# Fitting a minibinder to a DUF982 protein

A binder at this site faces a mixed surface of loop, strand and helix, with oily side chains lying beside charges and exposed backbone. Covering nonpolar groups releases water, but burying a polar group without a partner costs energy. Which side chains strike the balance?

The target is a DUF982 domain-containing protein from the Rhizobium/Agrobacterium group. Nothing here is measured: all structures and effects on binding are computed.

Target sequence: MAAKMWDSPVCVGDDLIFGPFQAHQFLKSRRKHHLDPSLAAAEAAIRAALDGRVTVDEARERFQAALNSAKLS

Starting binder: SLKFFHKFPRKTLLKAFKKLLKEILESLQKIKKNPSPESKIIFRDLKSNFNYLMKYINALAASGDTEGEEELAEVLEIAEKIKKEFEEMEQ

Predicted structure:
Amino acid sequence: MAAKMWDSPVCVGDDLIFGPFQAHQFLKSRRKHHLDPSLAAAEAAIRAALDGRVTVDEARERFQAALNSAKLS
Amino acid sequence: SLKFFHKFPRKTLLKAFKKLLKEILESLQKIKKNPSPESKIIFRDLKSNFNYLMKYINALAASGDTEGEEELAEVLEIAEKIKKEFEEMEQ
């Protein structure tokens, strides 16, 4: 379940997330807190990128937006 | 781009690269043990990700900075294991 990495990582605290696989694992660990619609949209976009149905750039954009909305970045 | 290197401490980058390399190695070992119709695509993507990471790892190794030598050595050790896996699987 590999996908292309992002040209620039997304920062979460002291951690760097380089692509959709890491982002998926991050969001999965946060499921107890994902009542935010942006997080749900990010999960869907990340899954679609892992399946090759959307670009990794779209997934990155959604993931960054979800982090900003949830105040995790 | 190599410009993001200047935003993060060397040890932070090396820890992130170590984690990613471990994930690549584990994925390679998994498709080696349990081949599937998707193994060819996964292998190609893993190789692309590995080559991407090695560009940054080699740049950190060449910088002359002595901080994080133990972390760099660990990263390079895993990178060598991945190279050997690629060589074996491409035979």

Each mutant carries one replacement in the binder and is compared with the baseline, the best design so far.

## 1. A16G

Problem. Binder Ala16, in helix 2, rests against target Leu16. True or false: A16G weakens predicted binding.

Solution. False; predicted binding barely shifts, and the baseline stays. Glycine removes a methyl group, but the mutant cannot be placed reliably on the target, so what happens to the contact is uncertain.

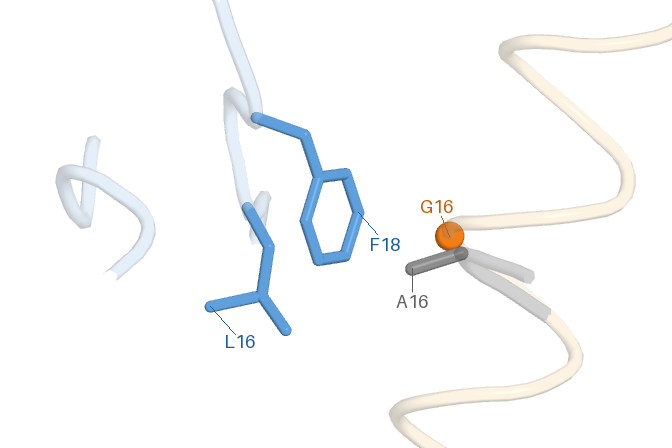
A16G near target Leu16 and Phe18, with the old side chain gray, the new one orange and target residues blue. Dashes in these pictures mark polar contacts in a single prediction; the description keeps to bonds found in a majority of the models.

## 2. T12K

Problem. Binder Thr12, in helix 2, grazes target Asp14. Evaluate the effect of T12K on predicted affinity.

Solution. No discernible effect is predicted, so the baseline stands. Lysine could in principle pair with aspartate, but the modelled placement is too uncertain to show whether it does.

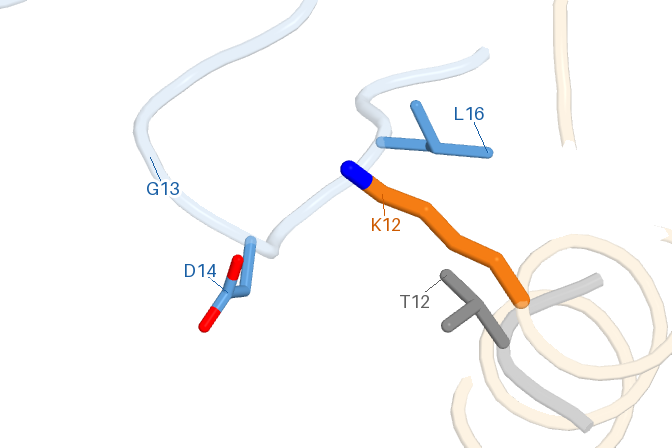
T12K with target Gly13, Asp14 and Leu16.

## 3. I41K

Problem. Binder Ile41, in helix 3, has no lasting contact with the target. Gain, loss or no change from I41K?

Solution. A predicted gain, and I41K enters the baseline. Lys41 only brushes target Ala2, while binder Glu23 gains a hydrogen bond to target Gln22. Lysine may suit a position near solvent better than isoleucine, though its own slight contact explains little.

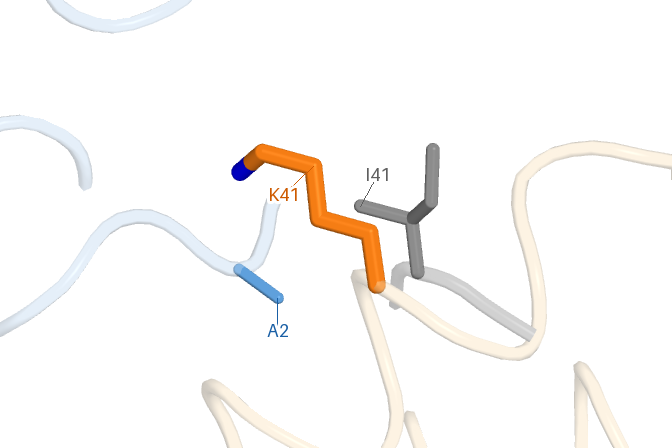
I41K beside target Ala2.

## 4. Y52E

Problem. Binder Tyr52, in helix 3, lies against target Met5 and Asp7 and hydrogen-bonds to the backbone of target Trp6 and Asp7. Would Y52E likely compromise the binder's hold?

Solution. Yes, the hold is predicted to loosen, and the baseline is kept. Glu52 retains only the Met5 contact, and the binder shifts. Binder Asn49 lets go of target Met5, and binder Glu23 loses its hydrogen bond. New contacts, including a salt bridge from binder Lys19 to target Asp15, apparently cannot make up for the lost anchoring to the target's loop.

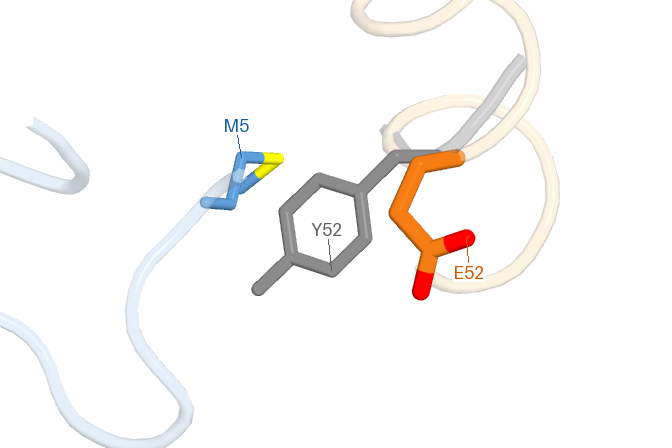
Y52E at target Met5, with the old binder laid onto the new pose.

## 5. L20Y

Problem. Binder Leu20, in helix 2, nestles against target Met5, Phe18 and Gln22. True or false: L20Y makes the design a weaker binder in the model.

Solution. False; modelled binding is about the same, and the baseline remains. Tyr20 touches the same residues in a shifted pose. Binder Lys19 pairs with target Asp15 and binder Leu46 meets target Phe21, while binder Glu23 loses its hydrogen bond and Asn49 its grip on target Met5. These exchanges may roughly cancel.

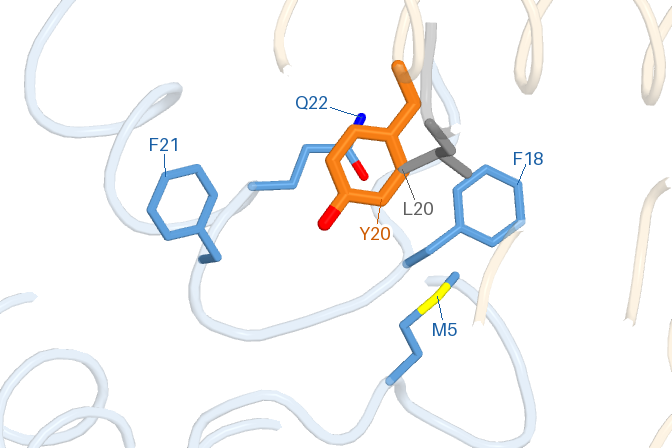
L20Y among target Met5, Phe18, Phe21 and Gln22.

## 6. E23R

Problem. Binder Glu23, in helix 2, hydrogen-bonds to target Gln22. Evaluate the effect of E23R on computed affinity.

Solution. Computed affinity decreases, so Glu23 stays. Arginine merely skims target Met1, Phe21, Gln22 and Gln25. It seems to give up a hydrogen bond without getting close packing in return.

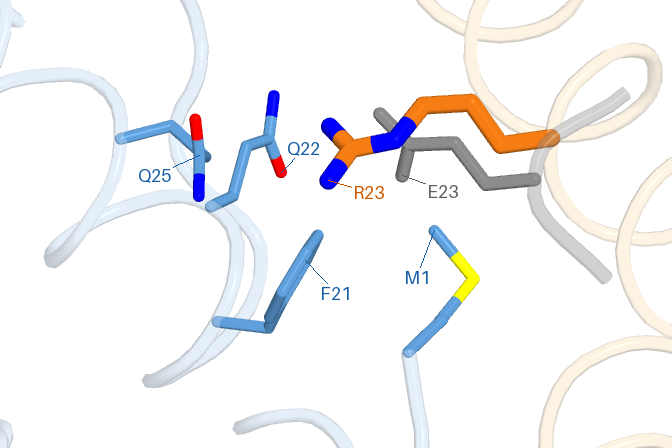
E23R with target Met1, Phe21, Gln22 and Gln25.

## 7. N49F

Problem. Binder Asn49, in helix 3, hydrogen-bonds to the backbone of target Ala3 and Met5 and touches target Lys4 and Met5. Gain, loss or no change from N49F?

Solution. A predicted loss, and the replacement is dropped. The mutant has no dependable modelled position, so any reason is tentative. A phenyl ring cannot supply the amide's hydrogen bonds and may be too bulky beside the loop.

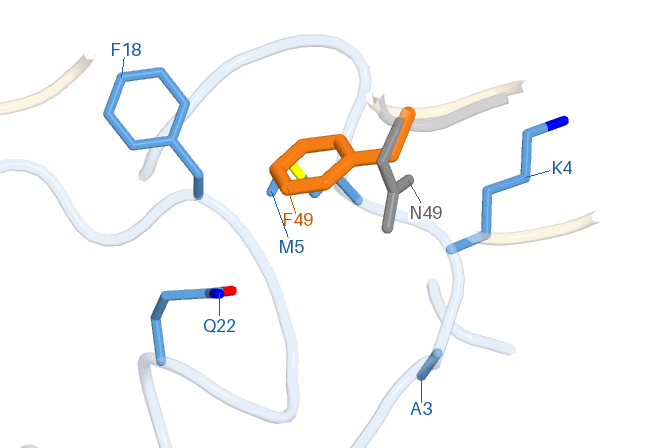
N49F with target Ala3, Lys4, Met5, Phe18 and Gln22, the mutant laid onto the earlier design's pose.

## 8. K30Y

Problem. Binder Lys30, in helix 2, does not consistently reach the target. Would K30Y likely compromise the hold?

Solution. Unlikely; the predicted hold stays about the same, as does the baseline. Tyr30 finds no steady partner either, which probably explains the indifference. Binder Ile42 picks up a contact with target Met1, to no evident benefit.

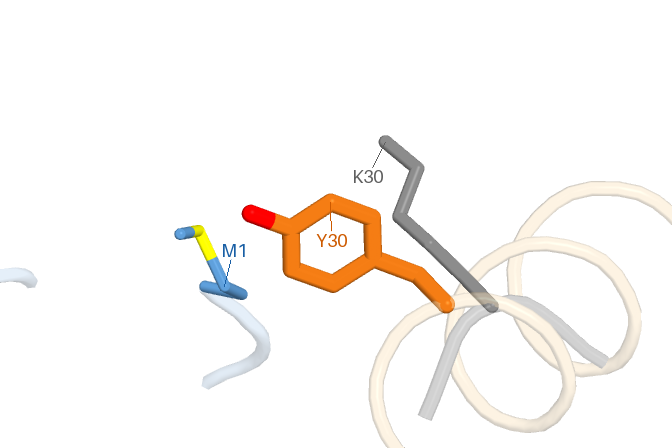
K30Y with target Met1.

## 9. F17I

Problem. Binder Phe17, in helix 2, leans on target Phe18. True or false: F17I lowers predicted binding strength.

Solution. False; the prediction hardly moves, and Phe17 is retained. Ile17 no longer reaches the target, which suggests that this particular aromatic contact contributes little.

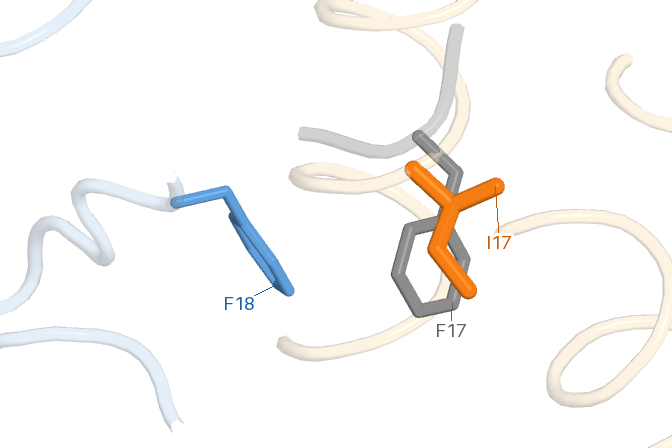
F17I beside target Phe18.

## 10. E23L

Problem. Binder Glu23 still donates no packing of note, its one firm contact being the hydrogen bond with target Gln22. Evaluate the effect of E23L on predicted affinity.

Solution. Predicted affinity increases, and E23L joins the baseline. Leu23 settles against Phe21, Gln22 and Gln25 on the target's helix, probably because a nonpolar side chain suits the ring and the glutamines' methylene groups.

The binder also shifts. Its Ala16 meets target Leu16, its Lys19 forms a salt bridge with target Asp15, and its Lys41 hydrogen-bonds to the backbone of target Leu50. Meanwhile, binder Asn49 loses its backbone bond to target Met5, and binder Tyr52 loses those to target Trp6 and Asp7.

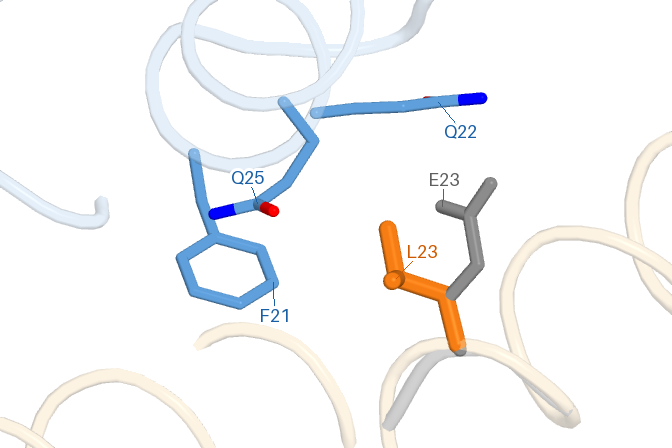
E23L against target Phe21, Gln22 and Gln25, with the old binder laid onto the new pose.

## 11. L23D

Problem. Binder Leu23 now covers target Phe21, Gln22 and Gln25. Gain, loss or no change from L23D?

Solution. A large predicted loss; leucine stays. Asp23 makes no stable contact, and the pose moves. Binder Asn49 regains its bond to target Met5, but the Lys19 salt bridge, the Lys41 hydrogen bond and binder Ala16's contact with target Phe18 disappear. A short, charged side chain appears ill suited to covering this patch.

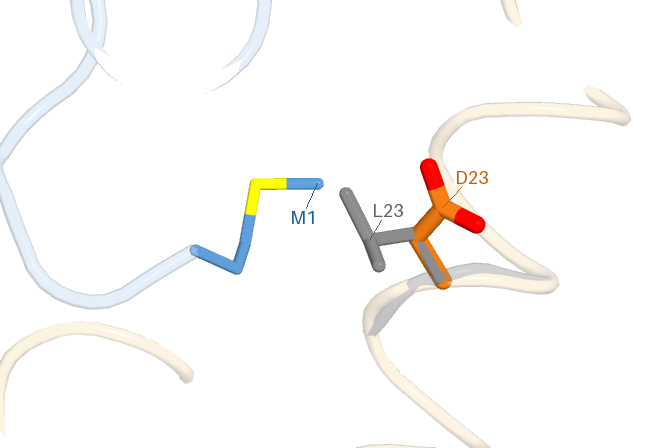
L23D with target Met1, the old binder laid onto the new pose.

## 12. Y52E

Problem. In the present baseline, binder Tyr52 touches only target Met5. Would Y52E likely compromise the hold here?

Solution. Unlikely; the hold is predicted to tighten, and Y52E is carried forward. Glu52 keeps the Met5 contact and adds a hydrogen bond to that residue's backbone, while binder Phe4 reaches target Ser8. Context probably explains the reversal from mutant 4. There, tyrosine had backbone bonds to lose; here they are already gone, so glutamate's bond is a net addition.

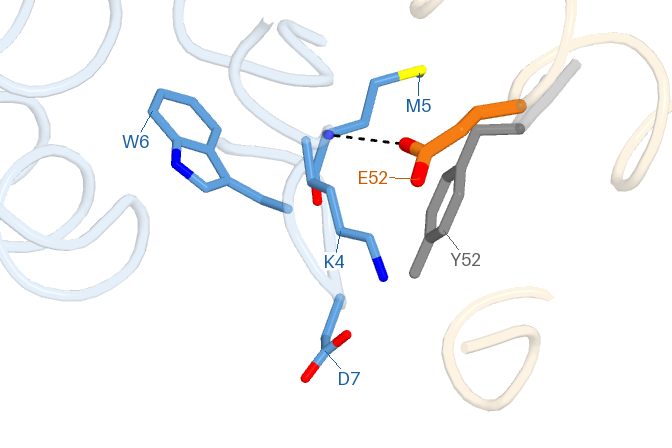
Y52E alongside target Lys4, Met5, Trp6 and Asp7.

## 13. R44E

Problem. Binder Arg44, in helix 3, makes glancing contact with target Ala2. True or false: R44E weakens modelled binding.

Solution. True, modelled binding weakens, and Arg44 is kept. Glu44 has no steady target contact, although binder Asp45 now touches target Ala3. The contacts do not account for the decline; placing another negative charge beside Asp45 may contribute.

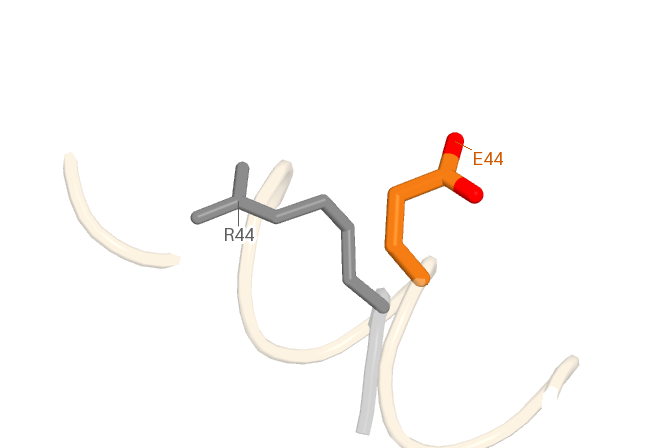
R44E, with no target residue close enough to be drawn.

## 14. L2T

Problem. Binder Leu2, in a loop at the start of the chain, has no persistent target contact. Evaluate the effect of L2T on expected affinity.

Solution. Expected affinity increases, and L2T becomes part of the baseline. Thr2 does not engage the target either, so the interface contacts offer no explanation.

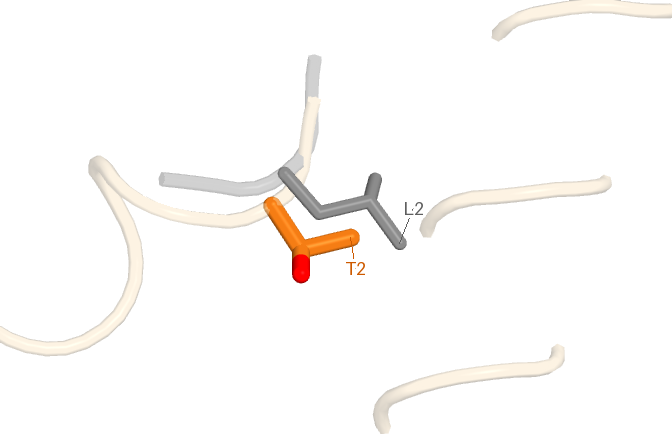
L2T, with no target residue near enough to show.

## 15. L23Y

Problem. Binder Leu23 sits against target Phe21, Gln22 and Gln25. Gain, loss or no change from L23Y?

Solution. A large loss is predicted, leaving the baseline as it is. Tyr23 touches Phe21 and Gln25 and even hydrogen-bonds to the latter, but no longer packs against Gln22. Binder Asn49 trades its packing on target Met5 for a backbone bond to target Ala3. The long, flat side chain probably fits less well than leucine, despite the added bonds.

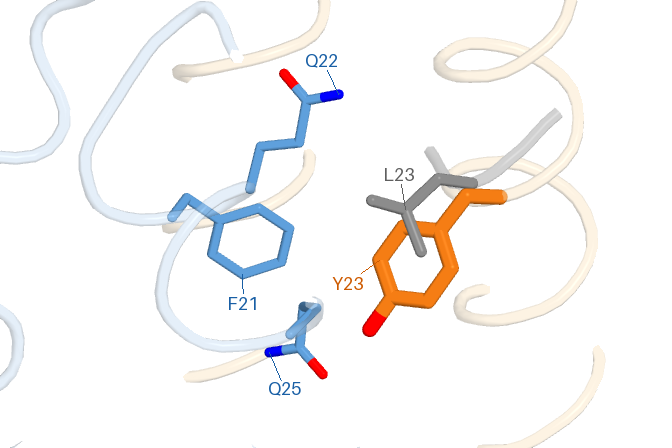
L23Y against target Phe21, Gln22 and Gln25.

## 16. L23S

Problem. Binder Leu23 again starts in contact with target Phe21, Gln22 and Gln25. Would L23S likely compromise the hold?

Solution. Yes, and the predicted damage is severe, so Leu23 remains. Ser23 loses touch with the target, though binder Asn49 gains a bond to the backbone of target Ala3. Since serine is uncharged, the result suggests that lost packing is costly even without aspartate's charge.

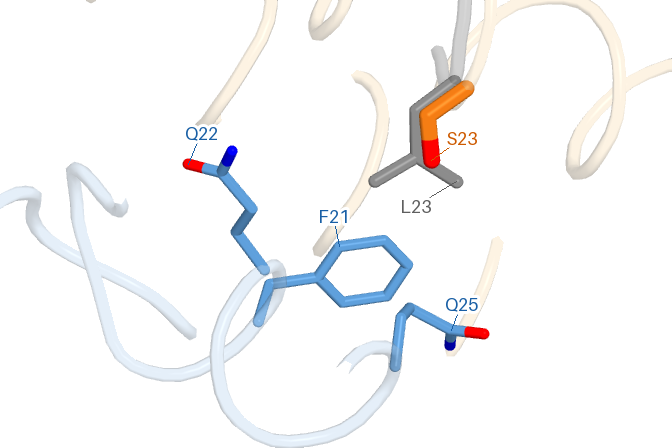
L23S with target Phe21, Gln22 and Gln25.

## 17. E38D

Problem. Binder Glu38, in helix 3, has no regular partner on the target. True or false: E38D makes predicted binding weaker.

Solution. False; predicted binding is essentially level, and the baseline holds. Asp38 also lacks a partner. Shortening the side chain while keeping its charge presumably changes little that the target senses.

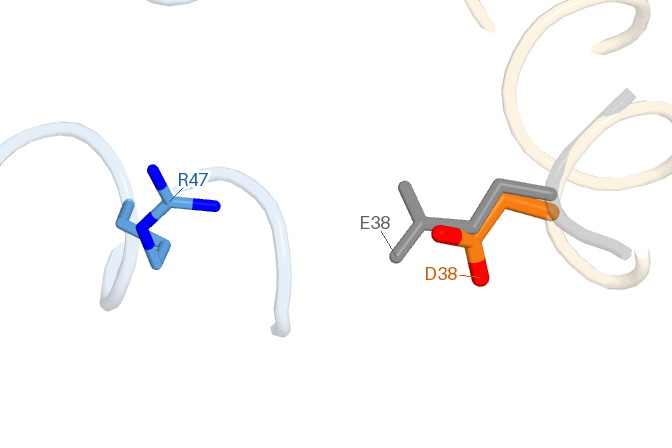
E38D with target Arg47.

## 18. A16M

Problem. Binder Ala16 now fits against both Leu16 and Phe18 of the target. Evaluate the effect of A16M on computed affinity.

Solution. Computed affinity decreases sharply, and alanine is kept. Binder Met16 touches only target Leu16. Binder Phe4, Phe8 and Leu23 lose contact with target Ser8, Cys11 and Gln22 respectively, although binder Tyr56 gains packing on target Phe18 and a backbone bond to target Asp7. Methionine probably crowds a tight space, consistent with the apparent tolerance of glycine.

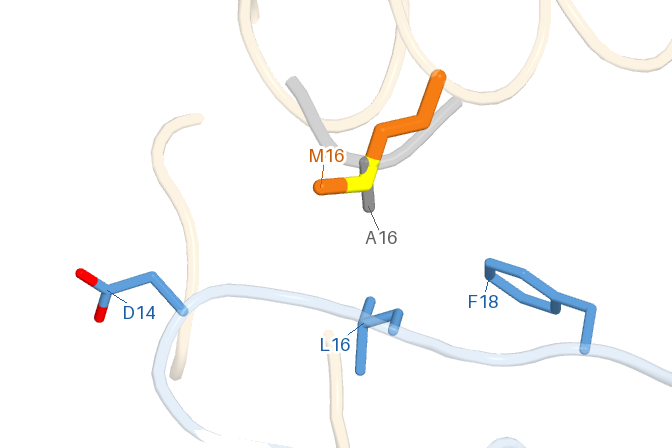
A16M among target Asp14, Leu16 and Phe18.

## 19. L46P

Problem. Binder Leu46, in helix 3, presses against target Phe21. Gain, loss or no change from L46P?

Solution. A predicted loss, so the replacement is not adopted. Pro46 leaves Phe21 untouched, and binder Lys41 loses its bond to target Leu50. Proline lacks the backbone NH that a helix uses, so it may distort helix 3 as well as remove packing.

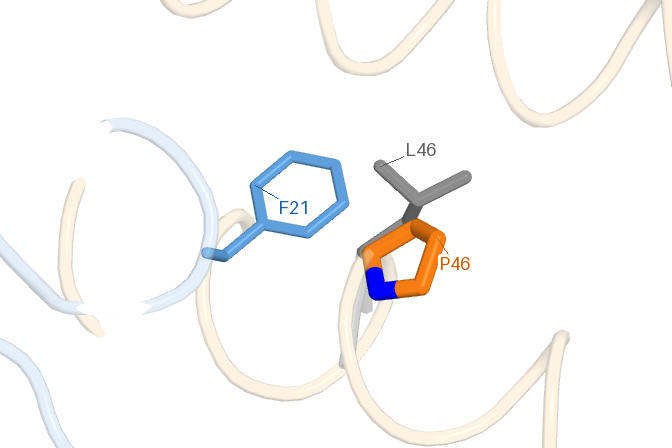
L46P beside target Phe21.

## What this target wants

The best design carries L2T+E23L+I41K+Y52E. It is predicted to bind far better than the starting design, with a confidently modelled interface.

Final binder: STKFFHKFPRKTLLKAFKKLLKLILESLQKIKKNPSPESKKIFRDLKSNFNELMKYINALAASGDTEGEEELAEVLEIAEKIKKEFEEMEQ

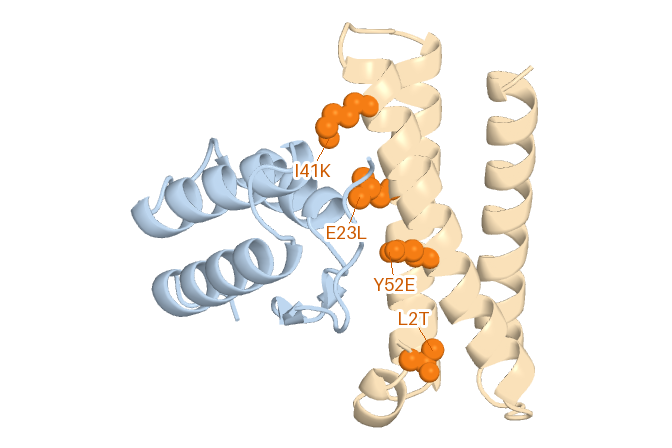
The final complex, with the target pale blue, the binder pale orange and side chains that differ from the start as orange spheres.

The predictions favor a medium-sized nonpolar side chain at binder position 23, covering target Phe21, Gln22 and Gln25. Leucine is the best of those tried, with binder Leu46 also packing on target Phe21. Binder position 16 should stay small against target Leu16 and Phe18. Binder Phe4, Phe8 and Leu20 extend this nonpolar surface; of these, only position 20 is tested, and it tolerates tyrosine.

Along the target's opening loop, the predictions favor polar side chains able to meet the backbone: asparagine at binder position 49 and, in the final pose, glutamate at 52. Both pack against target Met5, as does binder Tyr56. Binder Lys19 pairs with target Asp15, and binder Lys41 bonds to the backbone of target Leu50. Binder Thr2 and Arg44 are preferred for reasons the contacts leave open.

The predictions argue against charged, tiny or bulky polar residues at binder position 23, methionine at 16, phenylalanine at 49, glutamate at 44 and proline at 46. They also caution against judging a replacement apart from its pose, since glutamate at 52 is favored only once tyrosine's backbone bonds are gone.